A binder for this site on the antibiotic biosynthesis monooxygenase of Epibacterium ulvae faces mixed chemistry. Helices and neighbouring loops present hydrophobic side chains beside glutamates and exposed backbone, so covering the greasy surface risks cutting polar groups off from water. No assay stands behind what follows: the structures and all effects on binding are a model's predictions.

The target sequence: MVKEAAIISLFPVEEFFGELLTLIESMLDKTRTFEGCEQACLMRSDDPAEVVIFTLWSSAEAYQTYVDWRIESGGLLTVQGMIEQDIKIKSYQVVA

The starting binder, a 112-residue nanobody: EVQLVESGGGLVQAGGSLRLSCVASGIDIENHVQAWYRQPPGNERDWVATIYRSATYYADSVKGRFTVSRDNAKNTLYLQMNSLEPEDTATYYCWDYRVMIWGQGTLVTVSS

A model of the two together, with the target as the first chain:
């Protein structure tokens, strides 16, 4: 059984940085309730400003089910109003 | 129950202006980040403008033409839309980032 990790990078508009963190933290409360979600970490860097979300999933299928739900609920699109670059999303198979 | 209700949409000729309103009930919007989004016919919902206290930020396609503002005493978010173009035709929605809810939307149609 191969675990899946996902990394999402958000590049906040300066004035909304704190509020973006609050929004994402609220979204991760829901993320952690999904079957197969093993970890969810919210991280920041200040120079340059970046918000990074790491999630770990028991399988690629578990991750994809969550992604489909997040897209259908519209939550992913709503971060557009708080960021100044396109969202960067990449997933990885866990090797070790 | 928290509700956001948009109004002010309608039919307008290109070059015209409209002012949209979003009245909130069940919450006090003063310290909330709020935004306008729009959904053109047959397309996805796109971000238009965001306001938090005195800070505002706009999509490139509307900069200089649209102004987002807020009247905290009336618990109302506004979008002043000037120099409207046919490409601005959409259903406009207000969004509140704290409670994560949408309004029902108000249709804006810009004719050439």
């Amino acid at each position: 059984m191969v675990k899946e990790a996902a990394i999402i990078s958000l590049f906040p508009v300066e004035e909304f940085f704190g509020e973006l963190l609050t929004l994402i933290e609220s979204m991760l409360d829901k993320t952690r309730t999904f079957e197969g979600c093993e970890q969810a970490c919210l991280m920041r860097s200040d120079d340059p400003a970046e918000v990074v979300i790491f999630t770990l999933w028991s399988s690629a299928e578990a991750y994809q089910t969550y992604v489909d739900w997040r897209i259908e609920s519209g939550g992913l699109l709503t971060v557009q109003g708080m960021i100044e670059q396109d969202i960067k999303i990449k997933s990885y198979q866990v090797v070790a | 129950e928290v509700q956001l209700v948009e109004s002010g949409g309608g039919l307008v000729q290109a070059g015209g202006s409209l002012r949209l309103s979003c009245v909130a009930s069940g919450i006090d919007i003063e310290n909330h980040v709020q935004a306008w989004y729009r959904q053109p016919p047959g397309n996805e919902r796109d971000w238009v403008a965001t306001i938090y206290r005195s800070a505002t930020y706009y999509a490139d396609s509307v900069k200089g033409r649209f102004t987002v503002s807020r009247d905290n005493a009336k618990n109302t978010l506004y979008l002043q839309m000037n120099s409207l173009e046919p490409e601005d035709t959409a259903t406009y929605y207000c969004w509140d980032y704290r409670v994560m809810i949408w309004g029902q939307g108000t249709l804006v149609t810009v004719s050439s």

Residues are numbered sequentially along each chain, not by an antibody scheme. Every mutation is in the binder, and each mutant is built from the best design so far and compared with it.

The first mutant is Y57F/R98L. Y57, in CDR2, rests against target V13 and F16, while R98, in CDR3, has no lasting partner. With Y57F/R98L, predicted binding suffers greatly. The mutant has no reliable modelled position, so the effects of losing the hydroxyl and the charge cannot be separated.

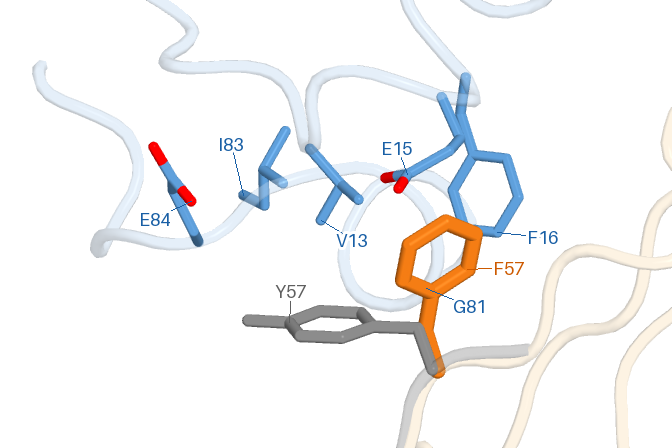
Y57F is overlaid on the earlier pose near target V13 and F16, with the old side chain gray, the new one orange and target residues blue. Each close-up shows one of several predicted models, with close polar atoms joined by dashes; some don't hold up in repeat predictions, and the text doesn't count them.

Y57E/W95V replaces the tyrosine on target V13 and F16 and the CDR3 tryptophan on target T78. The predicted outcome is a large loss of affinity. The new contacts are uncertain, but removing two aromatic rings plausibly costs hydrophobic coverage.

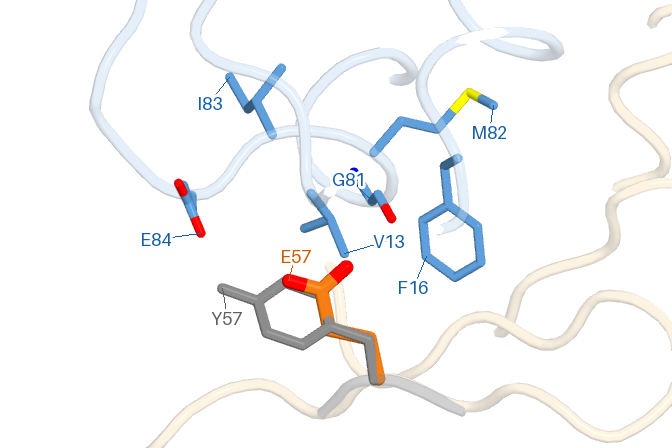
Y57E is overlaid on the earlier pose near target V13, F16 and E84.

In V33H/M100N, the original CDR1 valine touches target E19 and M82, and the CDR3 methionine touches target L23. Placed in the starting design, the pair shifts predicted binding sharply for the worse. No dependable pose emerges; polar side chains may be poor partners for the target's methionine and leucine.

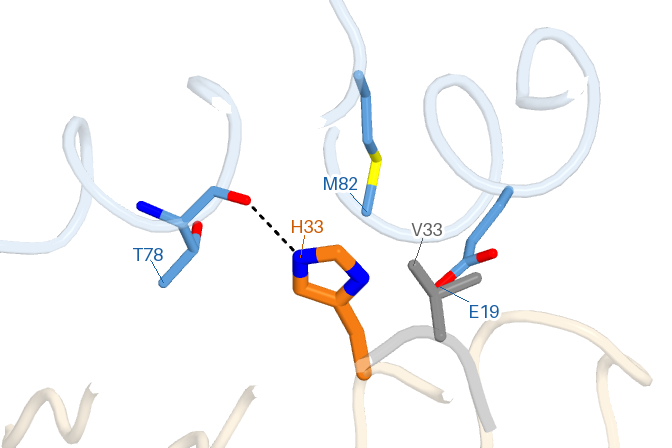
V33H is shown with target E19, T78 and M82.

A55Y/M100I changes the CDR2 alanine beside target E15 and, again, the methionine on target L23. Computed affinity decreases steeply. The binder cannot be placed with confidence, and either the bulky ring or the branched, shorter substitute for methionine could be responsible.

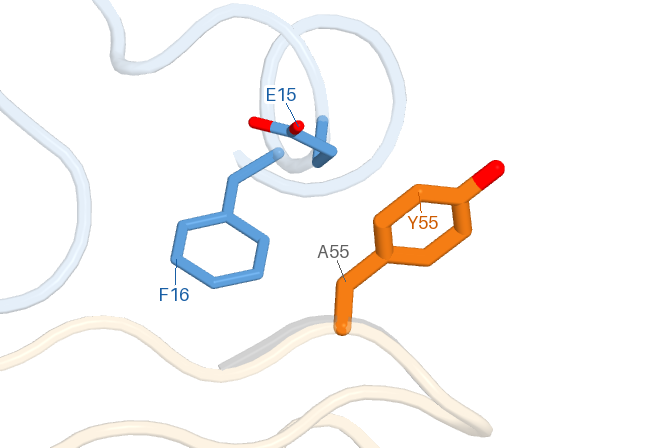
A55Y is overlaid on the earlier pose beside target E15 and F16.

V33L adds one carbon to the side chain lying against target E19 and M82. With this mutation, predicted binding suffers. The modelled placement is unreliable, so the contacts offer no explanation.

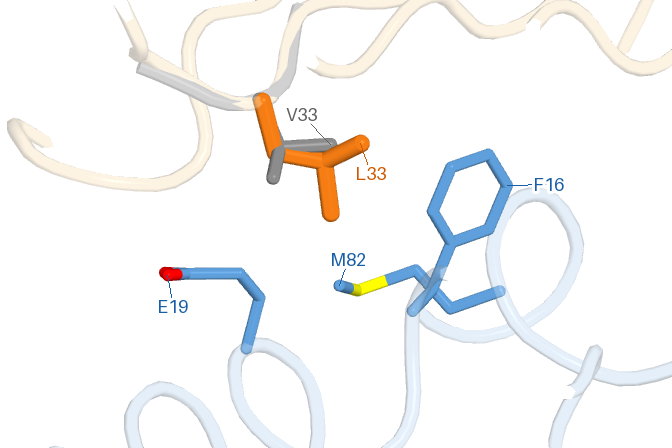
V33L is overlaid on the earlier pose near target F16, E19 and M82.

A55I enlarges the methyl group touching target E15 into a branched hydrocarbon. The predicted outcome is a gain of affinity. I55 keeps the E15 contact and also reaches target F16, probably burying part of a ring that alanine is too short to cover. A55I is carried forward.

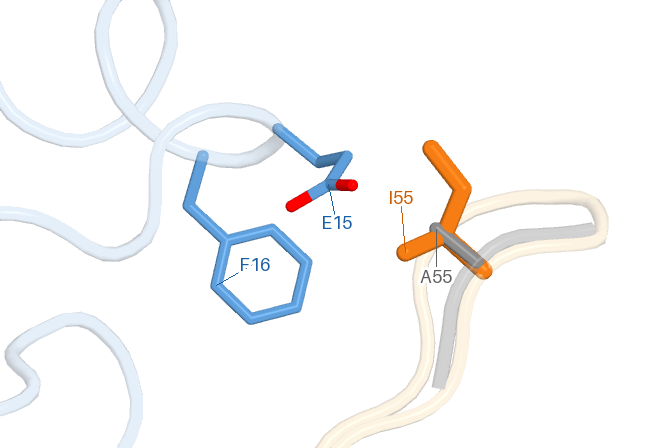
A55I is shown beside target E15 and F16.

Y57R/Y97W replaces two tyrosines. Y57 covers target V13 and F16, while Y97, in CDR3, touches target L23 and M82 and hydrogen-bonds to the backbone of T78. In the best design so far, these mutations shift predicted binding very unfavorably. The pose is unresolved, though tryptophan's different shape and missing hydroxyl may contribute.

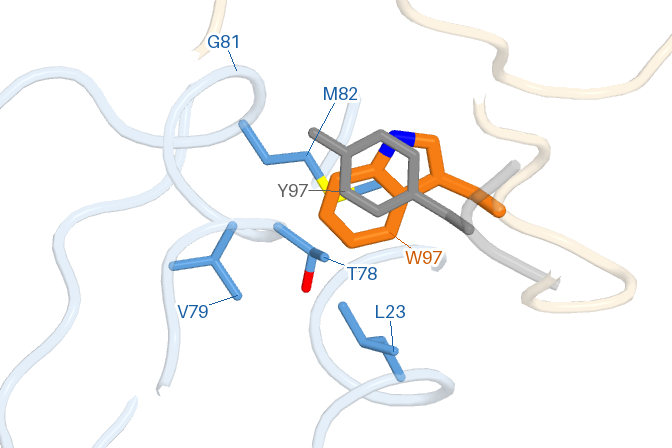
Y97W is shown with target L23, T78 and M82.

V33L/Y57K alters the valine on target E19 and M82 together with the tyrosine on target V13 and F16. Relative to the best design so far, predicted affinity increases. L33 now touches target F16 and E19, and K57 keeps target V13 while hydrogen-bonding to the backbone of I83. Binder framework residues Y37, R45 and W102 all gain contact with target L77.

Lysine offers a hydrocarbon stem and a polar tip, which may suit this loop. Since V33L alone is unfavorable in the starting design, its effect may depend on I55 or K57, or lysine may outweigh its cost. Both mutations are carried forward.

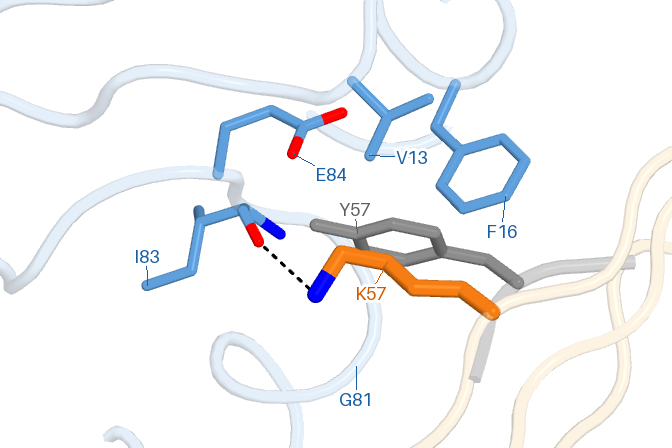
Y57K is shown with target V13, F16 and I83.

L33V/T50A shortens the leucine on target F16 and E19 and trims CDR2's T50, which touches target F16 and hydrogen-bonds to the backbone of G81. Here modelled binding suffers heavily. V33 returns to target E19 and M82, A50 touches target G81 without the hydrogen bond, and the framework's packing against target L77 disappears. Neither position now touches F16, a plausible cost on top of the lost bond.

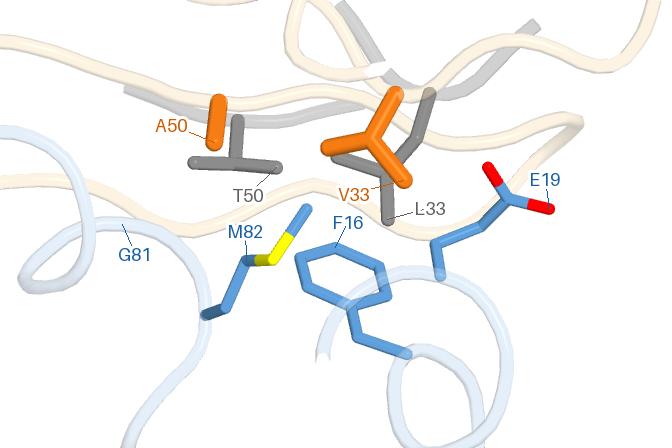
L33V and T50A are shown with target F16, E19, G81 and M82.

I55R puts a positive charge where isoleucine meets target E15 and F16. The prediction is a large loss of affinity. R55 retains both contacts and even forms a salt bridge with E15, so the contacts do not explain the result. An exposed ion pair may fail to repay the cost of desolvating and ordering arginine.

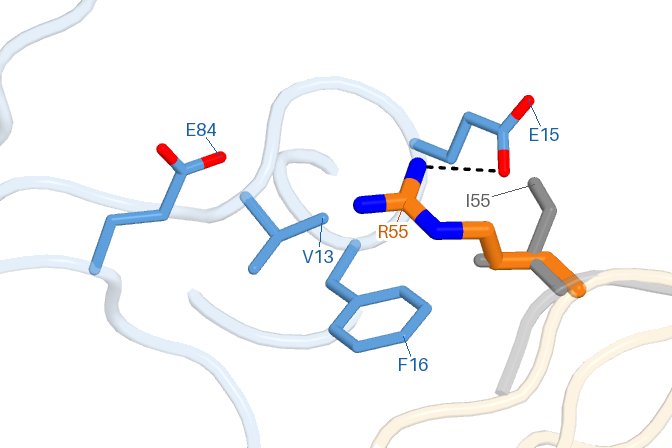
I55R is shown beside target E15 and F16.

T50K/Y97W replaces the threonine on target F16 and the tyrosine on target L23, T78 and M82, both hydrogen-bonded to target backbone. Introduced into the best design so far, the pair shifts expected binding strongly for the worse. No trustworthy pose is found; two larger side chains lacking the original hydroxyls may simply not fit.

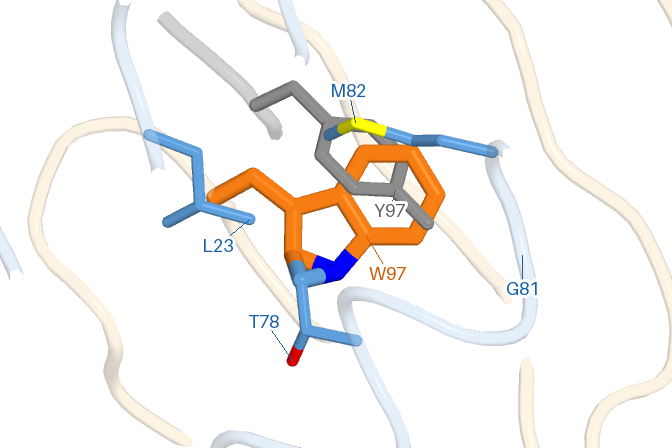
Y97W is shown with target L23, T78, G81 and M82.

Y97F removes only the hydroxyl that bonds to the backbone of target T78, sparing the ring on target L23, T78 and M82. Predicted affinity decreases. F97 keeps the ring contacts, but the hydrogen bond is gone and binder R45 and W102 lose target L77. This suggests that a polar group is useful at position 97.

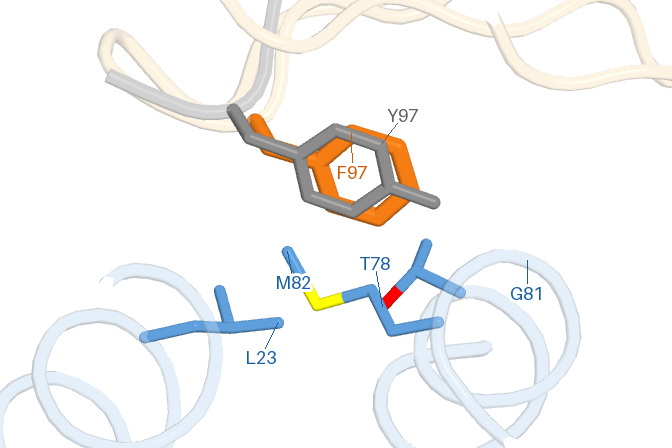
Y97F is shown near target L23, T78 and M82.

I55L/W95H moves the branch point of the residue on target E15 and F16 and shrinks the ring on target T78. With these mutations, predicted binding suffers severely. The geometry is uncertain. Both mutants that replace W95 fare badly, although neither isolates its role.

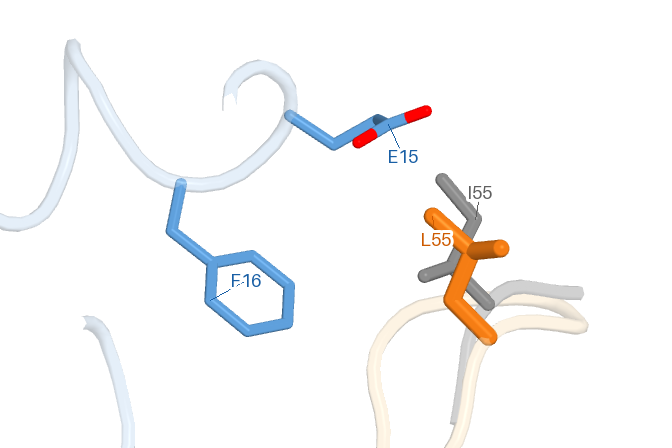
I55L is shown beside target E15 and F16.

T50S takes a methyl group from the residue that touches target F16 and bonds to the backbone of G81. The computed outcome is a large loss of affinity. There is no reliable pose to inspect, but because serine keeps a hydroxyl, the methyl probably matters, either by covering F16 or by orienting the hydrogen bond.

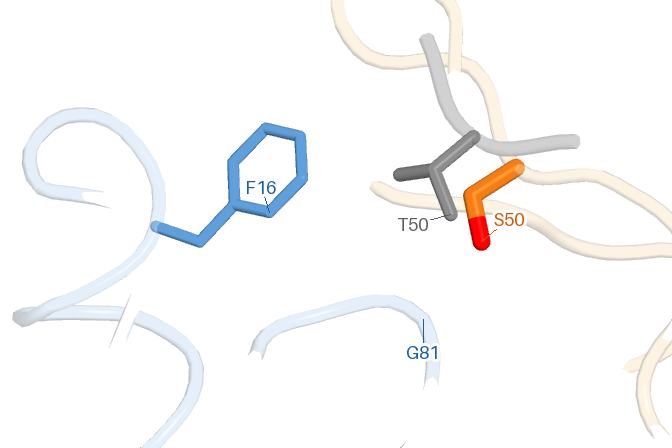
T50S is shown with target F16 and G81.

Y52E exchanges a CDR2 ring lying on target F16 for a carboxylate. In the best design so far, it shifts predicted binding far in the unfavorable direction. The new contacts cannot be trusted, but lost aromatic packing and repulsion from target E15 and E19 are both reasonable suspects.

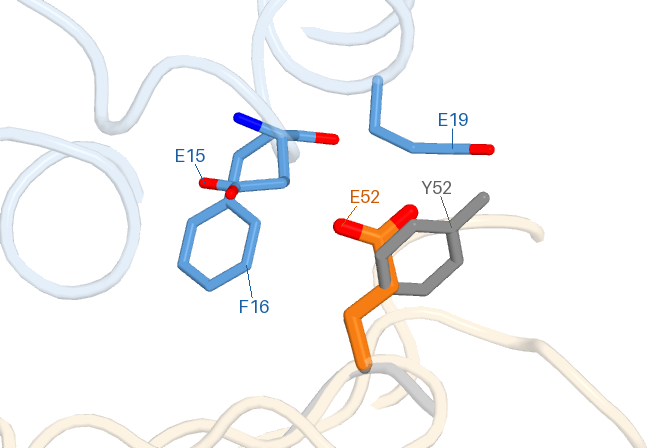
Y52E is overlaid on the earlier pose near target E15, F16 and E19.

L33I/R98L changes the leucine on target F16 and E19 along with R98, which in the best design so far forms a salt bridge with E19. Expected affinity decreases greatly. I33 keeps the same partners, but L98 makes no stable contact and binder I55 loses target F16. The missing salt bridge is a likely cause, though altered branching at position 33 may also matter.

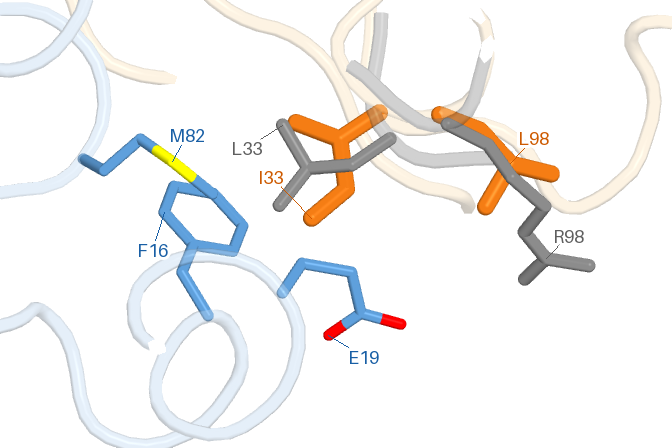
L33I and R98L are shown with target F16, E19 and M82.

Y52I/R98N replaces the ring on target F16 and the arginine paired with target E19. With this pair, predicted binding suffers badly. The binder's position is unsettled; isoleucine lacks a flat aromatic face and asparagine cannot form a salt bridge, so either could contribute.

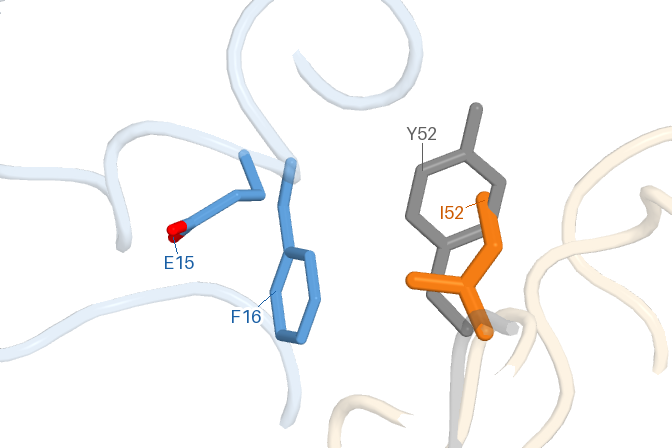
Y52I is overlaid on the earlier pose beside target E15 and F16.

N31D/Y97N changes a CDR1 asparagine with no consistent target contact and the tyrosine that touches target L23, T78 and M82 and bonds to the T78 backbone. The predicted outcome is a large gain of affinity. N97 hydrogen-bonds to both the backbone and the side chain of target E19 while still touching M82. Binder L33 gains target M82, Y52 gains target E19 and K57 gains target F16, although Y37 stops packing against target T78.

A compact amide may supply polar bonds that phenylalanine cannot, while letting its neighbours settle closer. D31 still has no steady partner, which makes N97 the likelier contributor, but no mutant separates them. Both are kept.

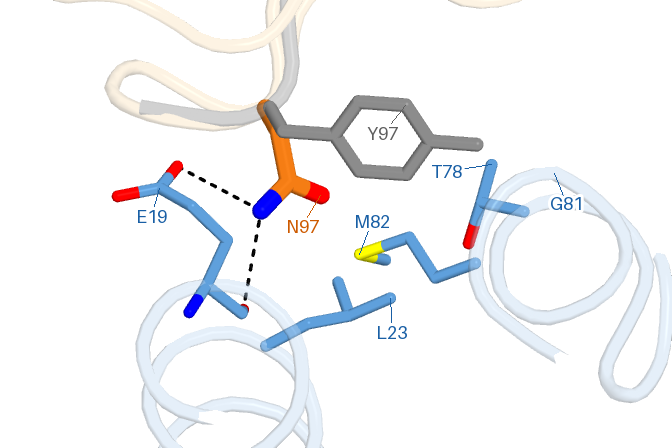
Y97N is shown with target E19, L23, T78 and M82.

The best design overall carries N31D/V33L/A55I/Y57K/Y97N. Its interface is modelled with confidence, and it is predicted to bind far better than the start.

Its sequence: EVQLVESGGGLVQAGGSLRLSCVASGIDIEDHLQAWYRQPPGNERDWVATIYRSITKYADSVKGRFTVSRDNAKNTLYLQMNSLEPEDTATYYCWDNRVMIWGQGTLVTVSS

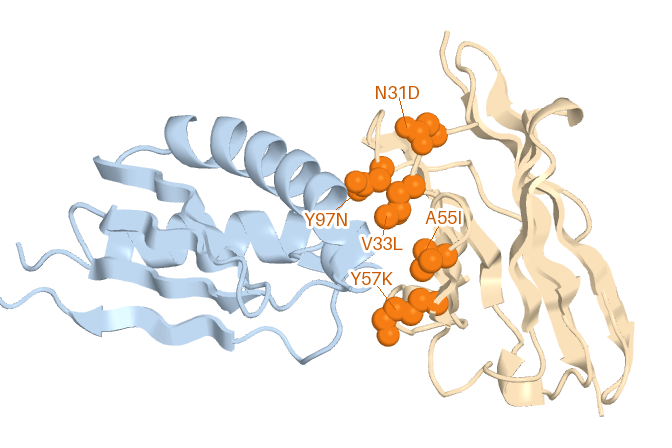
The whole final complex is shown with the target pale blue, the binder pale orange and side chains that differ from the start as orange spheres.

Against this target, the predictions favor a binder that surrounds F16 with well-fitted side chains: leucine at 33, threonine at 50, tyrosine at 52, isoleucine at 55 and the stem of lysine at 57, with L33 and K57 supported only as a pair. T50 also bonds to the backbone of target G81. They favor polar partners for target E19, namely a positive charge at 98 and a small amide at 97, the latter tested alongside D31. Binder Y37, R45, W95 and W102 cover target L77 and T78, W47 lies on target Q80 and G81, and M100 spans target T22, L23 and S26.

The predictions argue against trimming T50, placing an acid at 52, or trading I55 for arginine, even with a salt bridge on offer. Tryptophan at 97 and replacements of W95, R98 or M100 also look unfavorable, though that evidence comes only from double mutants. Overall, the modelled site prefers close hydrophobic packing around F16, with hydrogen bonds and complementary charge directed at E19.